Engineer: The target is a HigB family toxin from a type II toxin-antitoxin system of a Parachlamydiaceae bacterium. Its site spans loops, strands and some helix, mixing aromatic and charged side chains.

Target: MRIITKRSITECWNRYPDSKPSLAIWEERMYMADCRNHEELKKIFSTADYIPNPYFKHLTLFNIKGNDYRLGVDIFFNTGHIFLKWFGKHSEYDNINFTKLSNEGFRLC

Starting antibody Fv: VH: EVQLVESGGGLVQPGGSLRLSCAASGFTISFEEMSWVRQAPGKGLEWVASIYTRDGSTDYADSVKGRFTISADTSKNTAYLQMNSLRAEDTAVYYCARLSSWSDAFDLWGQGTLVTVSS VL: DIQMTQSPSSLSASVGDRVTITCRASQDINEVLAWYQQKPGKAPKLLIYSADRLQSGVPSRFSGSGSGTDFTLTISSLQPEDFATYYCQQSFFDVYTFGQGTKVEIK

Computed backbone of the complex, before any changes:
């Protein structure tokens, strides 16, 4: 599957250097994946969570470095495209207000 | 303050060359997709080129492919557009813009720099 | 290549009017579409992203809708500062494409 904004991952591990090995593994596995839906995705990434909400209709979350980090992406299975949306600590994810309409407080890294 | 400032525009003869600069401040281009978008006088917006600064991968509009080269120097926090074999139809205001990974849209634009290609 | 077609090319409207502009993509772009406002001599300003999401600082009279190939920008009650040219633009593919623009003029 194609990742549209790979440079955002580099910014993420510059902010969180200990996440780099796990993010690199995630990137490679996602590149090699050929999934048609979330059920097939979950066979490759057992902890992947599909969490649609008013702002991110295609939002899927992954655990990175165990439970230390969450990676949020939009997945468009019909075209095989993935847009990187958010990366941070699990506690930072728990504090996100998904009712905000601004990109200033919710920037990929 | 987050901003982009273009420079290097001017008058150039057909077949000539010109290098545009886009200096960023208030954020680091090292992890951004930087683009050039142009607008001919009285015309609409036309995307020209983009660079993903992480791996240096580039994309070009067909109208400029082979003549224009986008590049970035992350140590100077600056993107560039090298324009070669210039034609009259390249006459435009050239905007630098950042594609936001949050919105997948150009959320930050420079003021533009005018390039005039005439005899 | 992907083409973006706006309709109408221009329109005249009065303050207080509801204005609707459409954009059609030649291919499925899901909802990865933005709308920009541009006034003469100025850089474009982002209004709407992801088809229906309002950029920070943009008045709530602006709204967007659509998915796939057909998209709409609506100004619910036109204000004097809204006379401008509006562009749609797709970011779903690596070649970013603008519509030809829609000029909104005072009647």
């Amino acid at each position: 599957m194609r990742i549209i904004t790979k440079r955002s991952i580099t910014e993420c591990w510059n902010r969180y250097p200990d996440s780099k090995p796990s993010l690199a593994i995630w990137e490679e596995r996602m590149y090699m994946a050929d999934c048609r839906n979330h059920e097939e995705l979950k066979k490759i990434f057992s902890t992947a969570d599909y969490i649609p909400n008013p702002y991110f209709k295609h939002l899927t979350l992954f655990n990175i470095k165990g439970n230390d980090y969450r990676l949020g992406v939009d997945i468009f299975f019909n075209t095989g495209h993935i847009f990187l949306k958010w990366f941070g600590k699990h506690s930072e994810y728990d504090n996100i207000n998904f009712t905000k309409l601004s990109n200033e407080g919710f920037r990929l890294c | 303050e987050v901003q982009l400032v273009e420079s290097g525009g001017g008058l150039v003869q057909p077949g000539g060359s010109l290098r545009l600069s886009c200096a960023a401040s208030g954020f680091t281009i090292s992890f951004e997709e930087m683009s050039w978008v142009r607008q001919a006088p009285g015309k609409g917006l036309e995307w020209v080129a983009s660079i993903y600064t992480r791996d240096g991968s580039t994309d070009y509009a067909d109208s400029v492919k082979g003549r224009f080269t986008i590049s970035a120097d992350t140590s100077k926090n600056t993107a560039y557009l090298q324009m070669n074999s210039l034609r009259a139809e390249d006459t435009a205001v050239y905007y630098c813009a950042r594609l936001s990974s949050w919105s997948d849209a150009f959320d930050l634009w420079g003021q533009g720099t005018l390039v005039t290609v005439s005899s | 290549d992907i083409q973006m077609t706006q309709s109408p090319s221009s329109l005249s409207a009065s303050v207080g009017d509801r204005v609707t502009i459409t954009c059609r993509a030649s291919q499925d772009i899901n909802e990865v579409l933005a709308w920009y406002q541009q006034k003469p001599g100025k850089a474009p300003k982002l209004l709407i992203y992801s088809a229906d999401r309002l950029q920070s600082g943009v008045p709530s009279r602006f709204s967007g809708s659509g998915s796939g190939t057909d998209f709409t920008l609506t100004i619910s009650s036109l204000q004097p500062e809204d006379f401008a040219t509006y562009y749609c633009q797709q970011s779903f593919f690596d070649v970013y494409t603008f519509g030809q623009g829609t000029k909104v003029e005072i009647k």

Analyst: Numbering is sequential along each chain. All structures and binding changes here are computational predictions, unconfirmed by measurement.

Engineer: Light-chain D28 hydrogen-bonds to target N78. What does D28P do?

Analyst: It ranks worse, and the antibody cannot be placed reliably. Proline may forfeit that bond or constrain the loop.

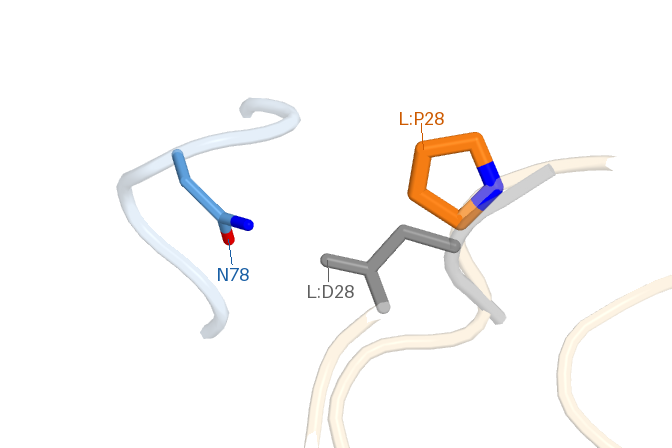
Light-chain D28P beside target N78, with the old side chain gray, the new orange and target residues blue. In every panel, a dashed line is a polar contact in that particular model; the text follows the consensus of the predictions, so the two can differ.

Engineer: What about heavy-chain Y52D with light-chain F92Y? Y52 rests on target R7, and F92 on target F76, H81 and F83.

Analyst: The pair is predicted to impair binding. No dependable pose emerges, and neither replacement can be blamed alone.

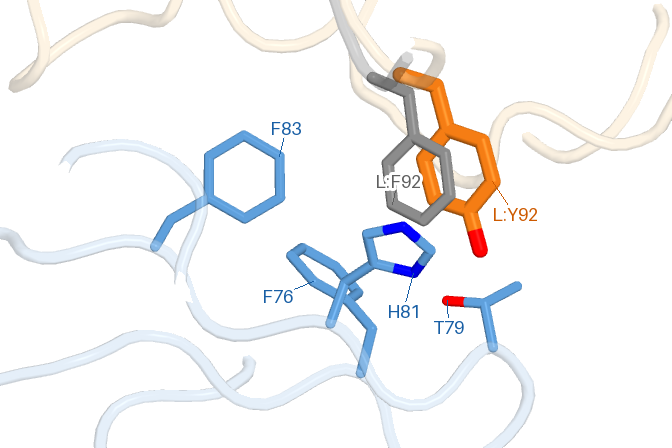
Light-chain F92Y, overlaid on the earlier pose, near target F76, H81 and F83.

Engineer: Light-chain N30 touches target F76 and hydrogen-bonds to N78. How does N30Q fare?

Analyst: The modelled interaction gets weaker, with an uncertain pose. Perhaps the longer amide fits poorly.

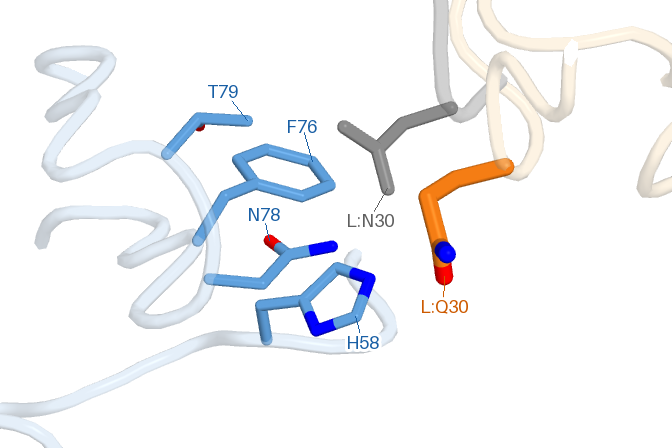
Light-chain N30Q near target F76 and N78.

Engineer: And heavy-chain F31W with light-chain Y49V? F31 grazes target R7, while framework Y49 has no consistent contact.

Analyst: The ranking hardly moves, so the starting design stays. Heavy-chain W31 meets target R107 and heavy-chain S101 bonds to target F106's backbone, but lost contacts with target N103 may offset this.

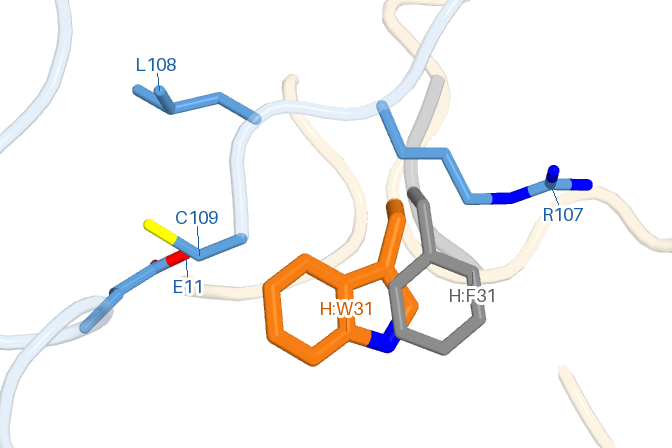
Heavy-chain F31W near target R107, with the old binder overlaid on the new pose.

Engineer: What of light-chain Y49H/R53L? R53, in CDR-L2, hydrogen-bonds to target P54's backbone.

Analyst: This ranks better and becomes the best design so far. L53 lies against target F56 and K57, while H49 brushes target Y55. Leucine plausibly suits the aromatic ring and lysine's hydrocarbon stem, though the replacements come together.

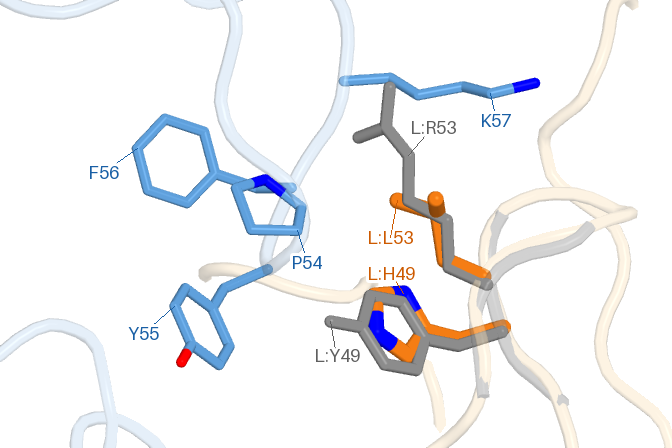
Light-chain Y49H/R53L near target P54 to K57, with the old binder overlaid on the new pose.

Engineer: From there, light-chain E31R/S50T? E31 hydrogen-bonds to target H58, and S50 skims target K57.

Analyst: That design is predicted to bind far more weakly and has no reliable pose. Arginine might be repelled near target K57, but threonine could also contribute.

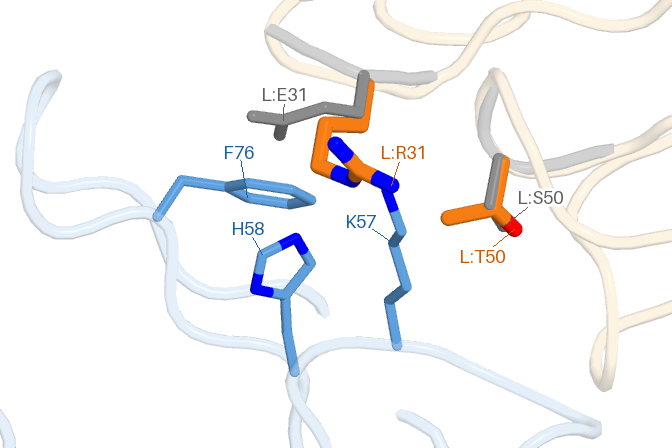
Light-chain E31R/S50T, overlaid on the earlier pose, near target K57 and H58.

Engineer: Heavy-chain F31 now contacts target R107, and light-chain S91's backbone bonds to target K6. What happens with F31L/S91R?

Analyst: The modelled interface deteriorates. L31 keeps its contact, but R91 loses the bond and only grazes target F83. Positive charge near target K6 may be unwelcome.

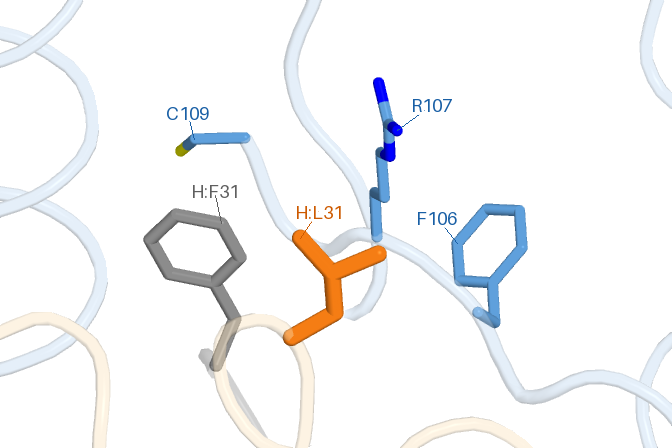
Heavy-chain F31L near target F106, R107 and C109.

Engineer: Heavy-chain W102, in CDR-H3, sits against target F56, L59, W86, F98 and L101. What does W102L do?

Analyst: It is predicted to improve binding and is carried forward. L102 nestles among target Y55, F56, L101, S102, N103 and F106, and hydrogen bonds appear elsewhere to target N103 and K6. A smaller hydrophobic side chain may let the loop settle better.

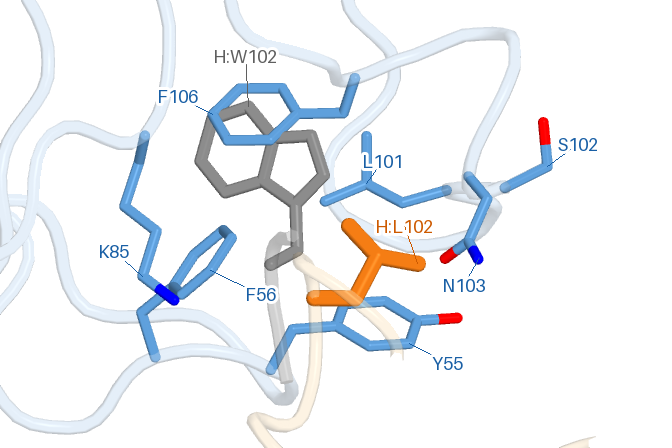
Heavy-chain W102L among target Y55, F56, L101 and F106.

Engineer: And heavy-chain F31Y/R54Y? F31 touches target R107 and C109, while R54, in CDR-H2, salt-bridges target E11.

Analyst: The modelled interaction gets stronger, so both stay. Y54 leans on target E11 and hydrogen-bonds to N14, and heavy-chain Y52 gains a bond to target E11. Y31 makes only light contact. The new bonds along the helix may outweigh the salt bridge, though neither replacement is isolated.

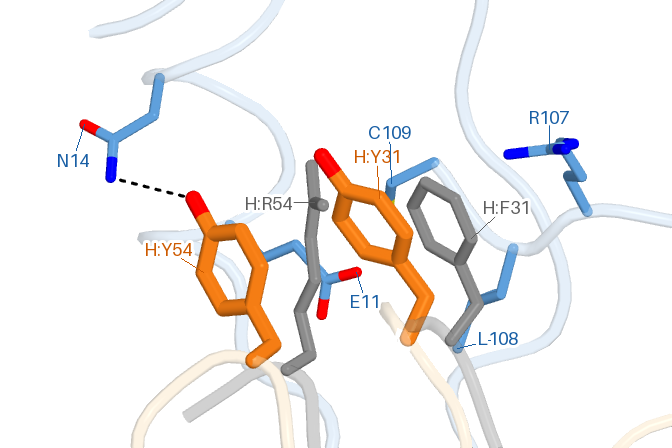
Heavy-chain F31Y/R54Y near target E11, N14 and R107.

Engineer: How about light-chain N30Q/D52E? N30 contacts target F76 and N78, and D52 salt-bridges target K57.

Analyst: It ranks far worse. Both longer residues keep those contacts, while packing against target E104 and F83 disappears elsewhere. Extra length may displace the antibody, consistent with N30Q's earlier result.

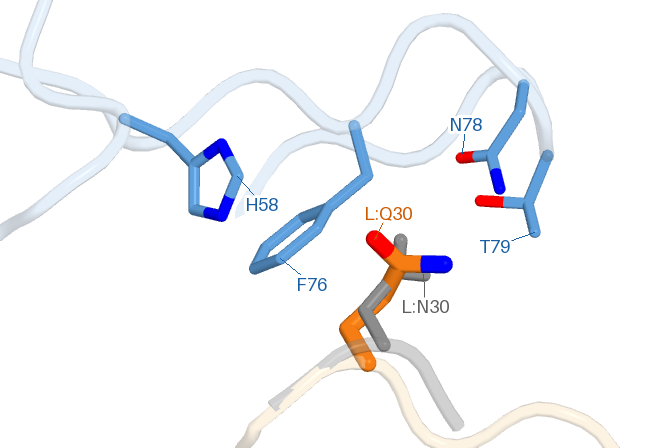
Light-chain N30Q near target H58, F76, N78 and T79.

Engineer: Light-chain H49 now rests on target Y55. What if it reverts, as H49Y?

Analyst: Predicted binding is essentially unchanged, and histidine stays. Tyrosine just brushes target P54 and Y55. This suggests that light-chain R53L supplies the earlier pair's gain.

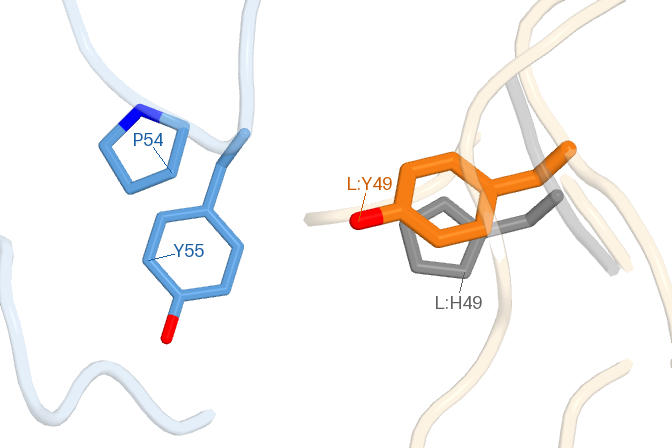
Light-chain H49Y beside target P54 and Y55.

Engineer: Heavy-chain L102 currently contacts target Y55, F56, L101 and S102. What about L102Y?

Analyst: The modelled interaction gets weaker. Tyrosine trades target Y55 for F106. With tryptophan also ranking below leucine, large rings seem to fit less comfortably here.

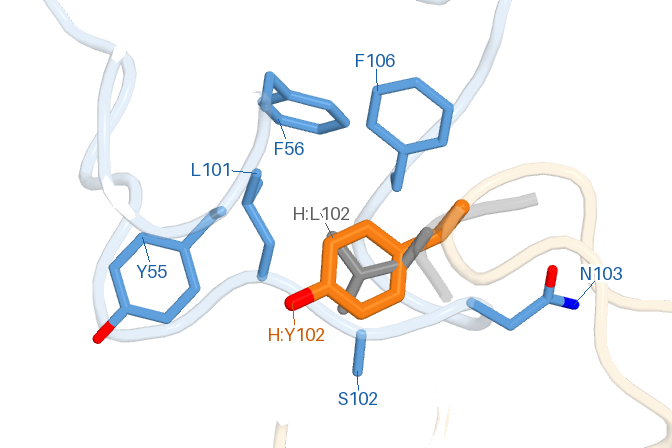
Heavy-chain L102Y among target Y55, F56, L101 and F106.

Engineer: Light-chain S50 lightly touches target K57. How does S50I fare?

Analyst: It is predicted to impair binding severely. Isoleucine adds no contact of its own, and a salt bridge to target E104 and a hydrogen bond to N78 vanish elsewhere. A branched side chain may be too bulky, which would also fit the design containing S50T.

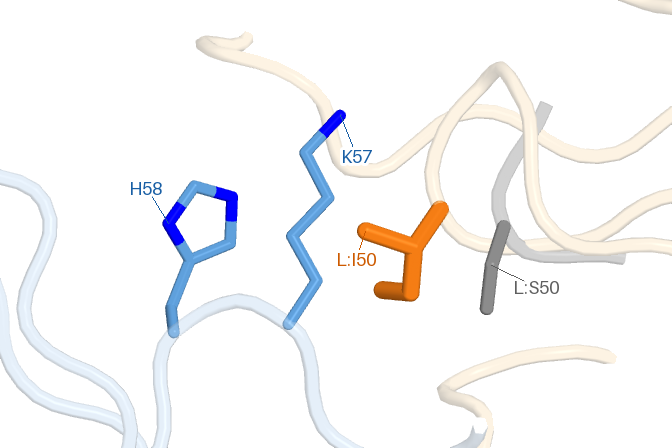
Light-chain S50I near target K57 and H58.

Engineer: And heavy-chain S50Q, where serine just reaches target K6?

Analyst: That ranks worse. Glutamine presses against the lysine, which loses its salt bridge with heavy-chain E33 and its packing with heavy-chain D59. It probably crowds out better partners.

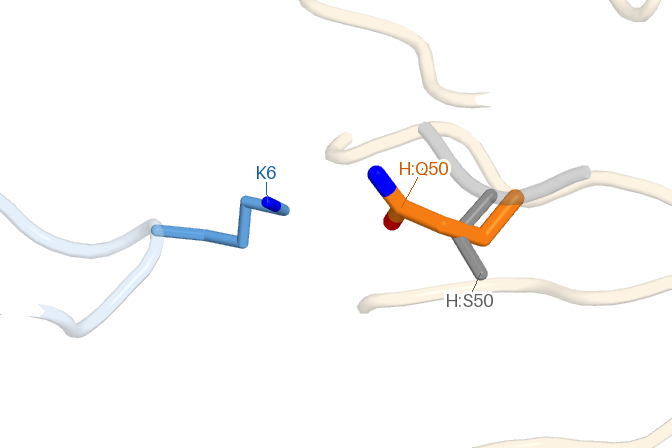
Heavy-chain S50Q beside target K6.

Engineer: What about heavy-chain Y54D with light-chain F92L? Y54 engages target E11 and N14, and F92 covers target F76, T79, H81 and F83.

Analyst: The modelled interface deteriorates. D54 shifts to target R7 and the S8 backbone, while L92 loses target F76. Repulsion from target E11, reduced aromatic packing or both could be responsible.

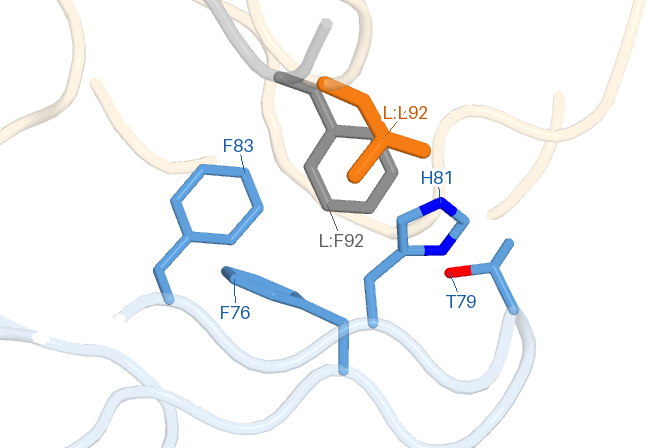
Light-chain F92L near target F76, T79, H81 and F83.

Engineer: Heavy-chain S101 touches target R7, and its backbone bonds to target K85. What does S101I do?

Analyst: This design is predicted to bind more tightly and is kept. Isoleucine preserves the bond and contacts target R7, K85, F106 and L108, probably filling hydrophobic space that serine leaves open. Heavy-chain E33 also gains a salt bridge to target R7.

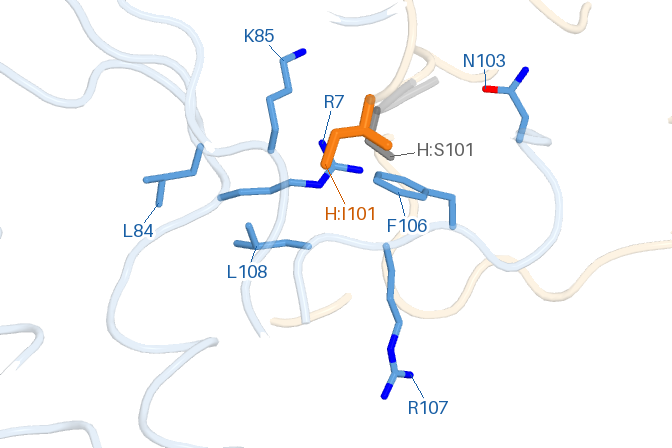
Heavy-chain S101I among target R7, K85, F106 and L108.

Engineer: Which design is best overall?

Analyst: The one carrying heavy-chain F31Y/R54Y/S101I/W102L and light-chain Y49H/R53L. It ranks far better than the start, with a confidently predicted interface.

Its sequence: VH: EVQLVESGGGLVQPGGSLRLSCAASGFTISYEEMSWVRQAPGKGLEWVASIYTYDGSTDYADSVKGRFTISADTSKNTAYLQMNSLRAEDTAVYYCARLSILSDAFDLWGQGTLVTVSS VL: DIQMTQSPSSLSASVGDRVTITCRASQDINEVLAWYQQKPGKAPKLLIHSADLLQSGVPSRFSGSGSGTDFTLTISSLQPEDFATYYCQQSFFDVYTFGQGTKVEIK

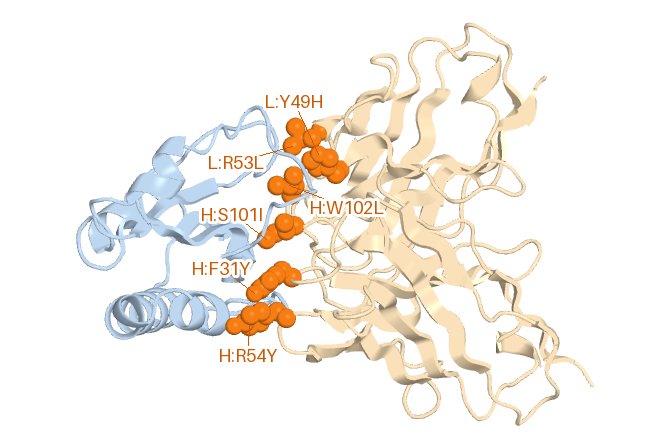
The whole final complex, with the target pale blue, the binder pale orange and side chains differing from the start as orange spheres.

Engineer: So what does this target want from a binder?

Analyst: The predictions favor branched aliphatic side chains at heavy-chain 101 and 102, against the hydrophobic surface around target F56, F106 and L108, and probably leucine at light-chain 53. Tyrosines at heavy-chain 52 and 54 appear to suit target E11 and N14, as light-chain F92 suits target F76, H81 and F83, though that evidence comes from paired replacements.

Acidic residues meet the target's lysines in the model: heavy-chain E33 and D59 at K6, heavy-chain D104 at K85, and light-chain D52 at K57. The predictions also favor keeping a small serine at position 50 of both chains. They argue against large rings at heavy-chain 102, proline at light-chain 28, a longer amide at light-chain 30 and, less certainly, new arginines near the target's lysines.